# Side-chain replacements in a nanobody against a Halomonas CxxH/CxxC protein

The starting design is a 123-residue nanobody, modelled against a largely acidic patch of strands and loops on a CxxH/CxxC protein from Halomonas.

Target sequence: MRPITLDLDPQGRRILSCACGTIEIARANDWQEFTIEALDHDLARVTCDRCDRQARLGLDVEPSPSPQPTW

Starting nanobody: QVQLVESGGALVQPGGSLRLSCAASGFISGIKVMRWYRQAPGKEREWVAGIMLVRDTKSYEDSVKGRFTISRDDARNTVYLQMNSLKPEDTAVYYCAAAVRRRGRPGLQRTYWGQGTQVTVSS

The two are predicted to dock like this:
């Protein structure tokens, strides 16, 4: 059960949606409604700033030209 | 680096009021969100309230809506939690937390925590 989900719109923009109804379409690398804490290259802890629900989501939080380790 | 110091915890009777303070120092310009959490003995920490500092947007957990108010004083770099109509169920250690933008990677944050302040609501 994931209280926060990540989707792509038809233009490839990232969308974060929280079960509380908060939704945001990404503009560049800055989210206004969500706290993003890196856990690894492509994994983040995402917190909804309106209700504090959290999820671990696959987000590219650092650029990397090399293969990423699996966890 | 951000340092947070909570104060204002006390013993109060049911129905009473109390104001908690969270004073921030260090890299305060990077603070994006300030939050209050609480943890009662033997229970998991739970979120109480938050304030998004750029937009001044305030949010509350359902059980405290109408009783608790979060506010800020930018001149003192301090966030407050006004707690009214206190109930024994509000007894907990209250923690302040700040989500702070990382230098060089402002789309990423790190959370810093205070040491906590004890609130006890008892007859």
């Amino acid at each position: 059960m994931r209280p926060i989900t990540l989707d792509l719109d038809p233009q490839g923009r990232r969308i974060l949606s929280c079960a509380c109804g908060t939704i945001e379409i990404a503009r560049a690398n800055d989210w206004q409604e969500f706290t993003i804490e890196a856990l690894d290259h492509d994994l983040a802890r995402v917190t909804c700033d309106r209700c504090d629900r959290q999820a671990r989501l696959g987000l590219d939080v650092e650029p990397s030209p090399s293969p990423q380790p699996t966890w | 680096q951000v340092q947070l110091v909570e104060s204002g915890g006390a013993l109060v009777q049911p129905g009473g009021s109390l104001r908690l303070s969270c004073a921030a120092s260090g890299f305060i310009s990077g603070i994006k969100v300030m939050r209050w959490y609480r943890q009662a003995p033997g229970k998991e920490r739970e979120w109480v309230a938050g304030i998004m500092l750029v937009r001044d947007t305030k949010s509350y957990e359902d059980s405290v809506k109408g009783r608790f108010t979060i506010s800020r004083d930018d001149a003192r770099n301090t966030v407050y939690l006004q707690m009214n109509s206190l109930k024994p169920e509000d007894t907990a250690v209250y923690y302040c937390a700040a989500a702070v933008r990382r230098r060089g990677r402002p789309g990423l944050q790190r959370t810093y925590w205070g040491q906590g302040t004890q609130v006890t609501v008892s007859s």

All structures and outcomes here are computed predictions, and none has been confirmed by experiment. Numbering runs sequentially along each chain, with no antibody scheme.

In the binder's CDR1, K32 and R35 form salt bridges with target D49, and R35 also reaches target D52. Framework residues Y37 and W47 gather around that same D52, while CDR2 lies against target E33, D49 and R50. CDR3 runs along the target strand from T35 to E37, with binder L108 resting on target I36 and V61.

## Step 1: V33->T

Binder V33, in CDR1, rests against target D49. With V33->T, the binder ends up with about the same predicted binding as before. Threonine keeps the contact, probably because it has nearly the same branched shape as valine. The starting design remains the running best.

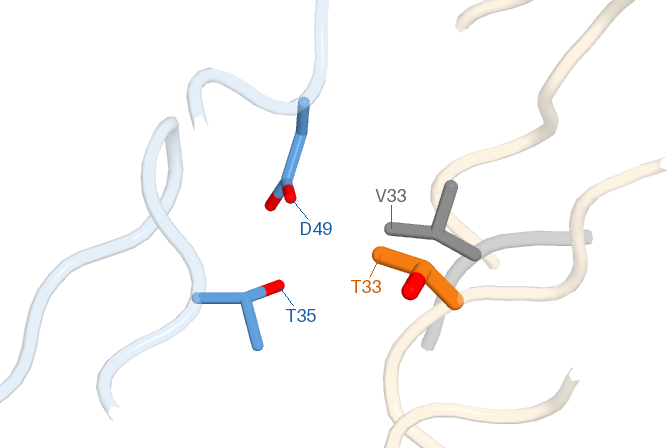
V33->T is shown with the old side chain in gray, the new one in orange, and target T35 and D49 in blue. The close-ups each come from a single predicted structure, whose polar contacts are dashed; only those that persist from model to model count as bonds in the text.

## Step 2: R35->E

Binder R35, in CDR1, hydrogen-bonds to target T35 and pairs with target D49 and D52. Judged against the running best, the R35->E variant's predicted hold is far looser. No reliable placement emerges for it, but a carboxylate facing these aspartates would presumably turn attraction into repulsion. Arginine stays.

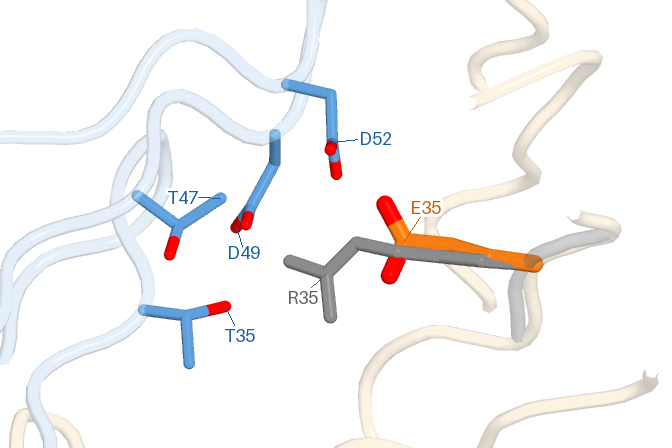
R35->E is laid onto the earlier design's pose, beside target T35, T47, D49 and D52.

## Step 3: S59->N

In CDR2, binder S59 lies against target R50 and hydrogen-bonds to its backbone. Predicted engagement of the target intensifies with S59->N, and this variant becomes the running best.

Asparagine still leans on target R50 but lacks the hydrogen bond, and binder M52 trades its contact with target R50 for one with target E33. The longer polar side chain may settle CDR2 more comfortably, though the contacts do not clearly explain the gain.

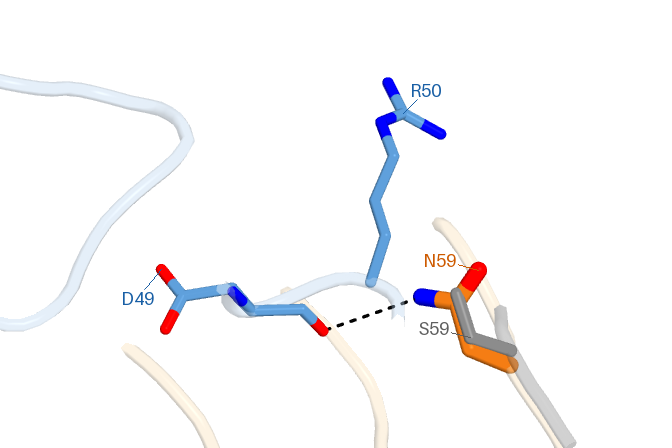
S59->N is shown with target D49 and R50.

## Step 4: V33->Y

This replacement puts an aromatic ring in CDR1, where binder V33 meets target D49. As for V33->Y, the binder is predicted to bind far worse, and valine is retained. The variant has no dependable pose. Since threonine is tolerated here, the likely trouble is that tyrosine needs more room than the site offers.

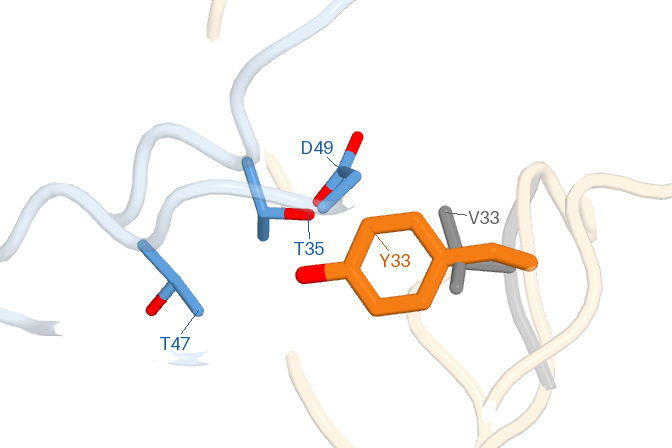
V33->Y is overlaid on the earlier design's pose, with target T35, T47 and D49.

## Step 5: G107->A

Binder G107, in CDR3, only grazes target N29, D30 and I36. Compared with the running best, the G107->A variant has a looser modelled hold, so glycine stays. The new methyl group does rest on target N29, but I suspect that crowding or lost backbone freedom costs more than this contact returns.

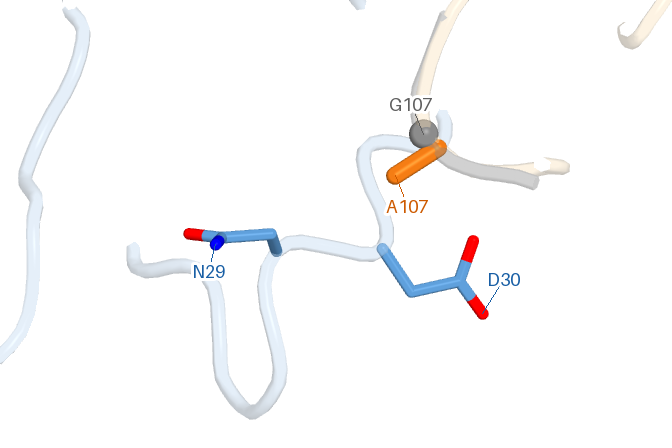
G107->A is shown beside target N29 and D30.

## Step 6: Q109->Y

Binder Q109, in CDR3, lies on target T35 and pairs backbone to backbone with target I36, whose main chain also hydrogen-bonds to the glutamine side chain. Computed engagement strengthens with Q109->Y, which joins N59 in the running best.

Tyrosine preserves the backbone pairing and the contact with target T35. It gives up the side-chain bond to target I36, but lies against target D30 and hydrogen-bonds to it. Elsewhere, binder R35 loses its hydrogen bond to target T35, and binder R105 shifts from target P63 to P65. The gain plausibly comes from a ring that spans the target's strand and its neighbouring loop.

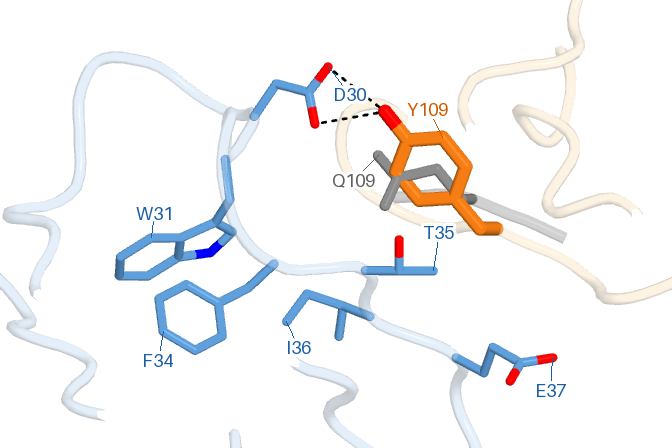
Q109->Y is shown among target D30, W31, F34, T35, I36 and E37.

## Step 7: G104->L

Binder G104, in CDR3, makes only glancing contact with target P65 and Q68. With G104->L, the binder is expected to bind about as well as before, and the replacement is not kept. Leucine finds no lasting partner on the target, which suggests that this part of the loop lies outside the working interface.

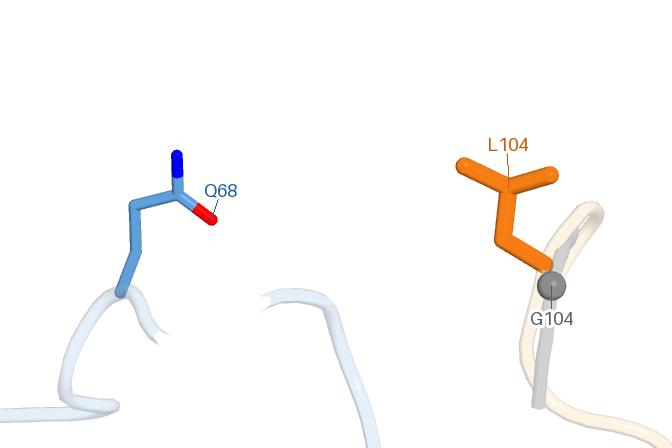
G104->L is shown with target Q68.

## Step 8: R110->V

Binder R110, in CDR3, just brushes target E37. Judged against the running best, the R110->V variant's predicted hold is neither firmer nor looser, so arginine stays.

Valine brushes the same glutamate. Binder R105 leaves target P65, and binder R55 sits near the like charge of target R50, with no evident net cost. The charge at binder position 110 seems to contribute little.

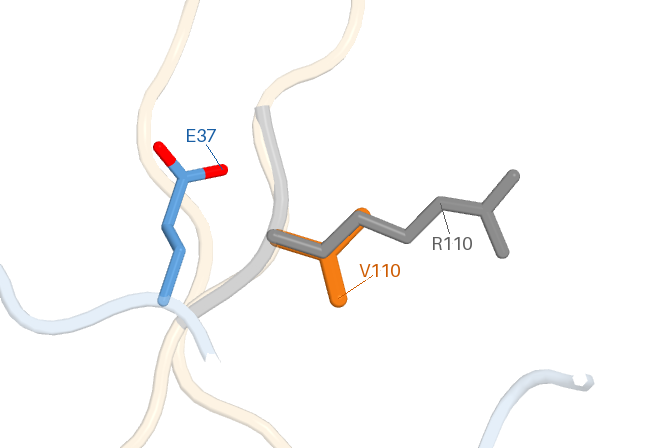
R110->V is shown with target E37.

## Step 9: N59->I

Binder N59, in CDR2, rests against target R50. Modelled engagement wanes sharply with N59->I, and asparagine is retained. Isoleucine still touches target R50, but binder M52 loses its contact with target E33. A greasy side chain that branches close to the backbone may fit poorly in a polar spot that accepts serine and asparagine.

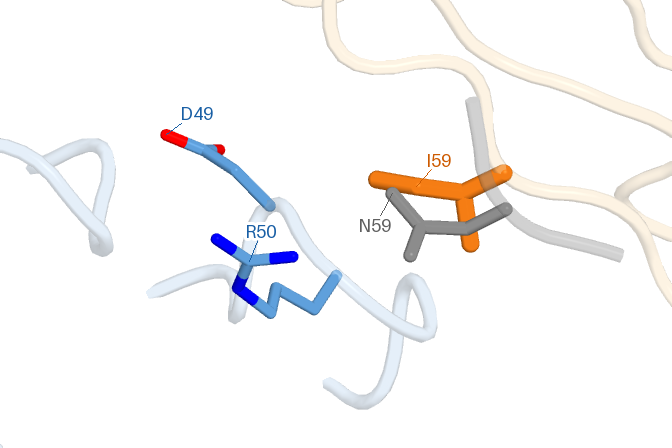
N59->I is shown beside target D49 and R50.

## Step 10: Y109->P

Binder Y109, in CDR3, contacts target D30 and T35 and pairs with the backbone of target I36. As for Y109->P, predicted binding ends up far worse, so tyrosine stays. The variant cannot be placed with confidence. Proline has no backbone NH and restricts the chain's geometry, so it probably disrupts the strand pairing as well as removing the aromatic contacts.

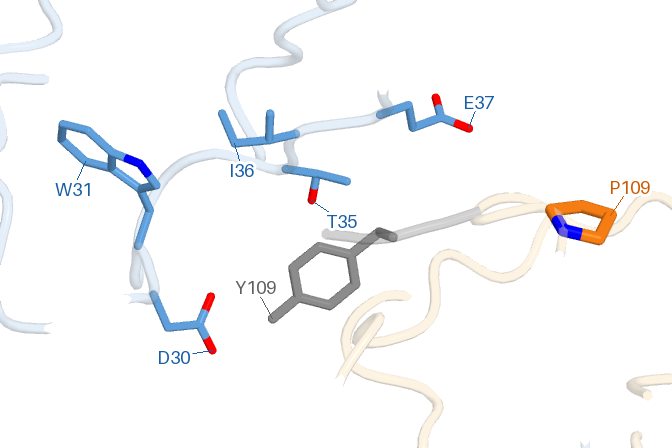
Y109->P is laid onto the earlier design's pose, with target D30, W31, T35, I36 and E37.

## Step 11: R35->K

In the running best, binder R35 forms salt bridges from CDR1 to target D49 and D52. Against that design, the R35->K variant's predicted hold is firmer, and K35 is carried forward with N59 and Y109.

Lysine keeps only the bridge to target D52. Meanwhile binder K32 gains a hydrogen bond to target T35 and binder R102 gains a salt bridge to target E62, although binder R55 sits near the positive target R50. A slimmer cation may satisfy the acidic patch while letting its neighbours settle, so the benefit could be indirect.

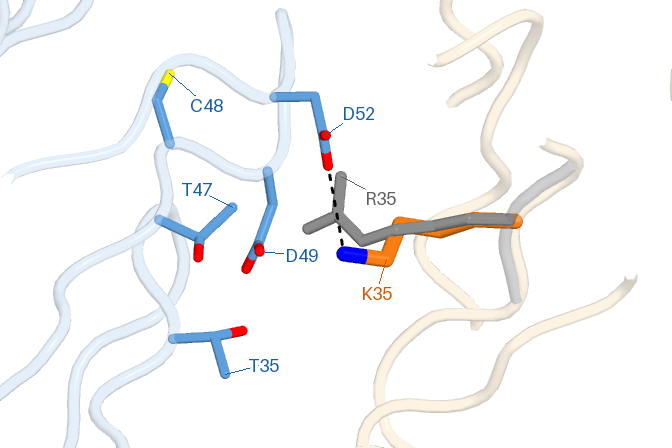
R35->K is shown among target T35, T47, C48, D49 and D52.

## Step 12: R110->F

An aromatic ring replaces binder R110, which skims target E37 from CDR3. Predicted engagement persists essentially unchanged with R110->F, and the running best stands.

Phenylalanine is just as peripheral. Binder R55 loses both its salt bridge to target E33 and its unfavorable approach to target R50, and binder R102 parts from target E62. These changes may offset one another or simply matter little.

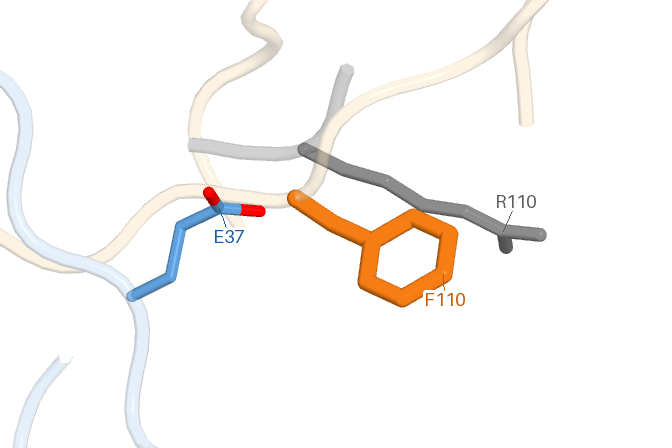
R110->F is shown beside target E37.

## Step 13: R110->K

This replacement keeps the positive charge where binder R110 grazes target E37. With R110->K, the binder ends up with much the same computed binding, and arginine is retained. Lysine scarcely reaches the glutamate either. The bridge from binder R102 to target E62 disappears without apparent penalty, suggesting that it bears little load.

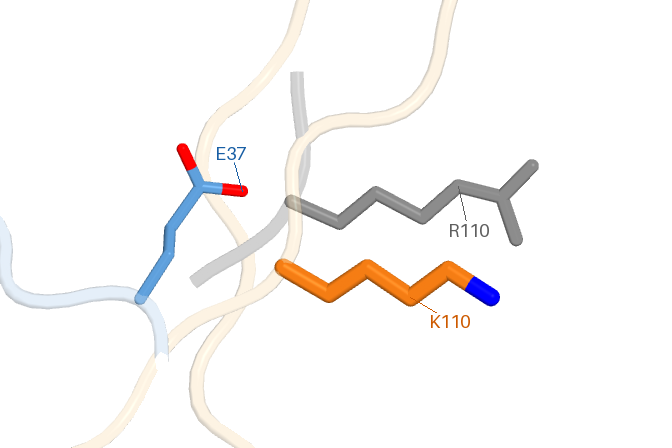
R110->K is shown with target E37.

## Step 14: N59->E

An acid replaces binder N59, the CDR2 residue lying against target R50. Relative to the running best, the N59->E variant's modelled hold is far looser, so asparagine stays.

There is no trustworthy pose to inspect. One might expect glutamate to pair with the arginine, but target D49 is next door and the wider surface is acidic. Repulsion, extra length or both could account for the loss.

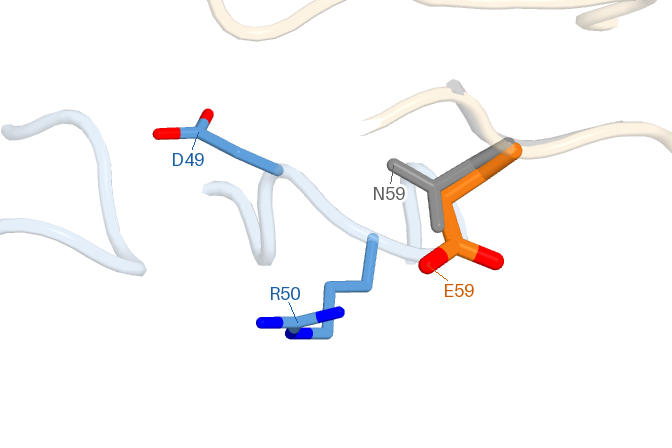
N59->E is overlaid on the earlier design's pose, beside target D49 and R50.

## Step 15: R102->S

Binder R102, in CDR3, forms a salt bridge with target E62. Expected engagement holds about steady with R102->S, which is not carried forward. Serine makes no persistent target contact, while binder K32 picks up one with target Q32. The bridge appears dispensable, as ion pairs exposed to water often are.

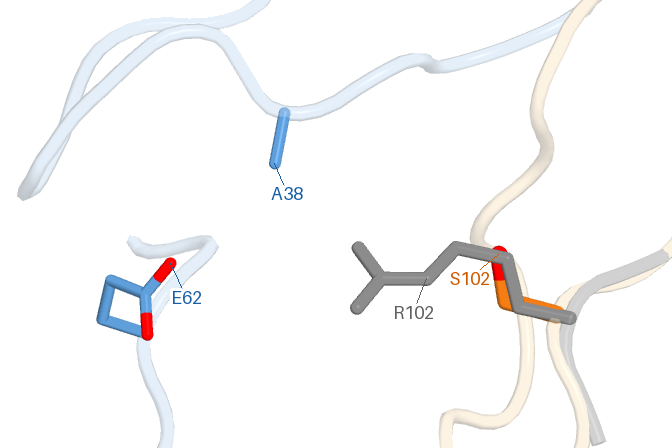
R102->S is shown with target A38 and E62.

## Step 16: R110->D

Here the charge is reversed at binder R110, which lightly touches target E37. As for R110->D, the binder is predicted to bind about as well as before, leaving the running best in place. Aspartate hardly meets the glutamate, and binder R102 again lets go of target E62. Such indifference to charge and shape suggests a side chain facing mostly solvent.

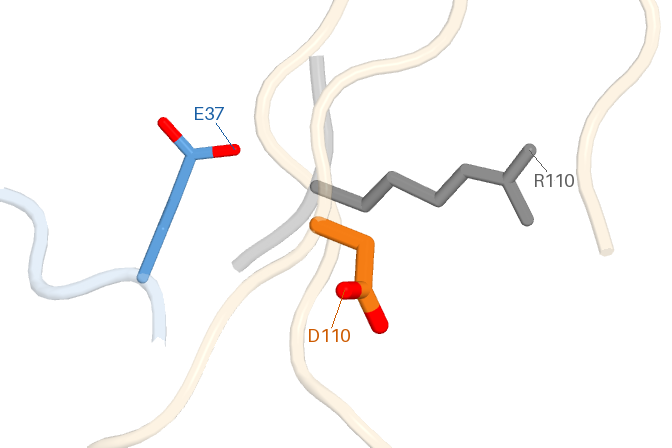
R110->D is shown beside target E37.

## Step 17: M52->Y

Binder M52, in CDR2, nestles against target E33 and D49. Judged against the running best, the M52->Y variant's predicted hold is far looser, and methionine stays.

Tyrosine keeps those contacts and adds a hydrogen bond to target E33, while binder K32 comes to touch target Q32. However, binder V33 loses target D49, and binder R102 loses target E62. The rigid ring may wedge apart a region that flexible methionine fits, outweighing the new bond.

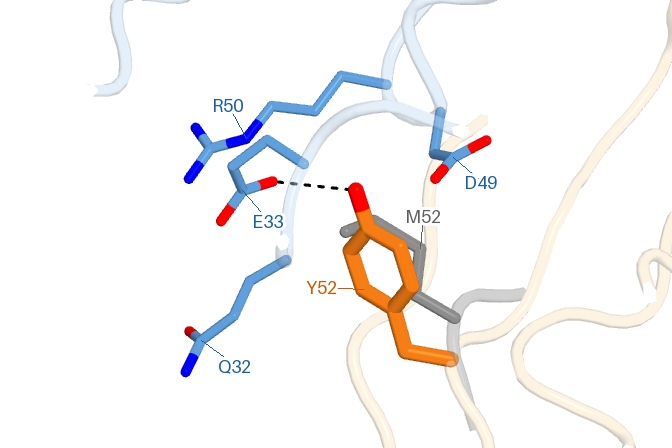
M52->Y is shown among target Q32, E33, D49 and R50.

## Step 18: G107->Y

A large side chain replaces binder G107, where CDR3 skirts target N29, D30 and I36. Computed engagement wanes with G107->Y, so glycine is kept.

The ring rests on target N29, but binder Y109 loses its hydrogen bond to target D30, and binder R102 its bridge to target E62. Since alanine also does worse, this loop probably prefers glycine's flexibility or its lack of a side chain.

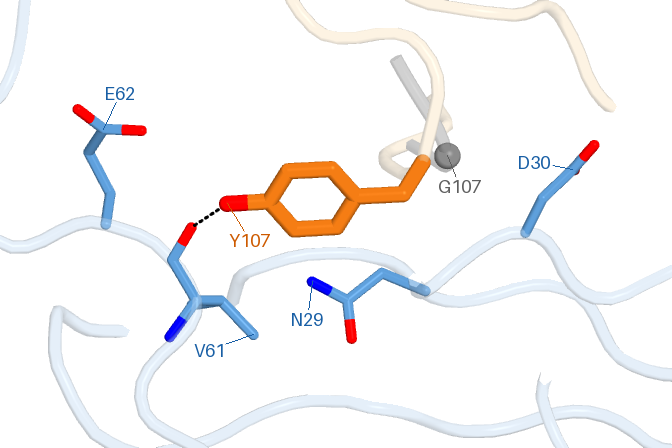
G107->Y is shown with target N29, D30, V61 and E62.

## The overall best design

The overall best carries S59->N, Q109->Y and R35->K. It is predicted to bind far better than the start, and its interface is modelled with confidence.

Final sequence: QVQLVESGGALVQPGGSLRLSCAASGFISGIKVMKWYRQAPGKEREWVAGIMLVRDTKNYEDSVKGRFTISRDDARNTVYLQMNSLKPEDTAVYYCAAAVRRRGRPGLYRTYWGQGTQVTVSS

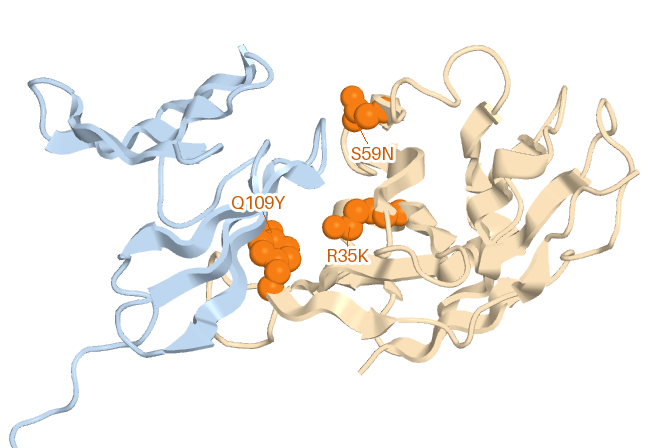
The whole final complex is shown with the target in pale blue, the binder in pale orange, and the side chains that differ from the start as orange spheres.

## What this target wants from a binder

The predictions favor positive charge facing target D49 and D52, supplied by binder K32 and K35, with lysine preferred to arginine at 35. Nearby, they favor a compact valine or threonine at binder position 33, flexible methionine over tyrosine at 52, and a small, neutral, polar residue at 59, where asparagine does best of those tried.

Along the target's strand, they favor backbone pairing with target I36 and a tyrosine at binder position 109 that reaches target D30, with glycine kept at binder position 107. Binder Y37, W47, L108 and T111 also keep their modelled contacts, though like K32 they are not tested by replacement. Binder positions 102, 104 and 110 appear tolerant and offer little gain.

The changes to avoid in the binder, by these predictions, are acids at 35 or 59, isoleucine at 59, bulky rings at 33 or 52, proline at 109 and added side chains at 107.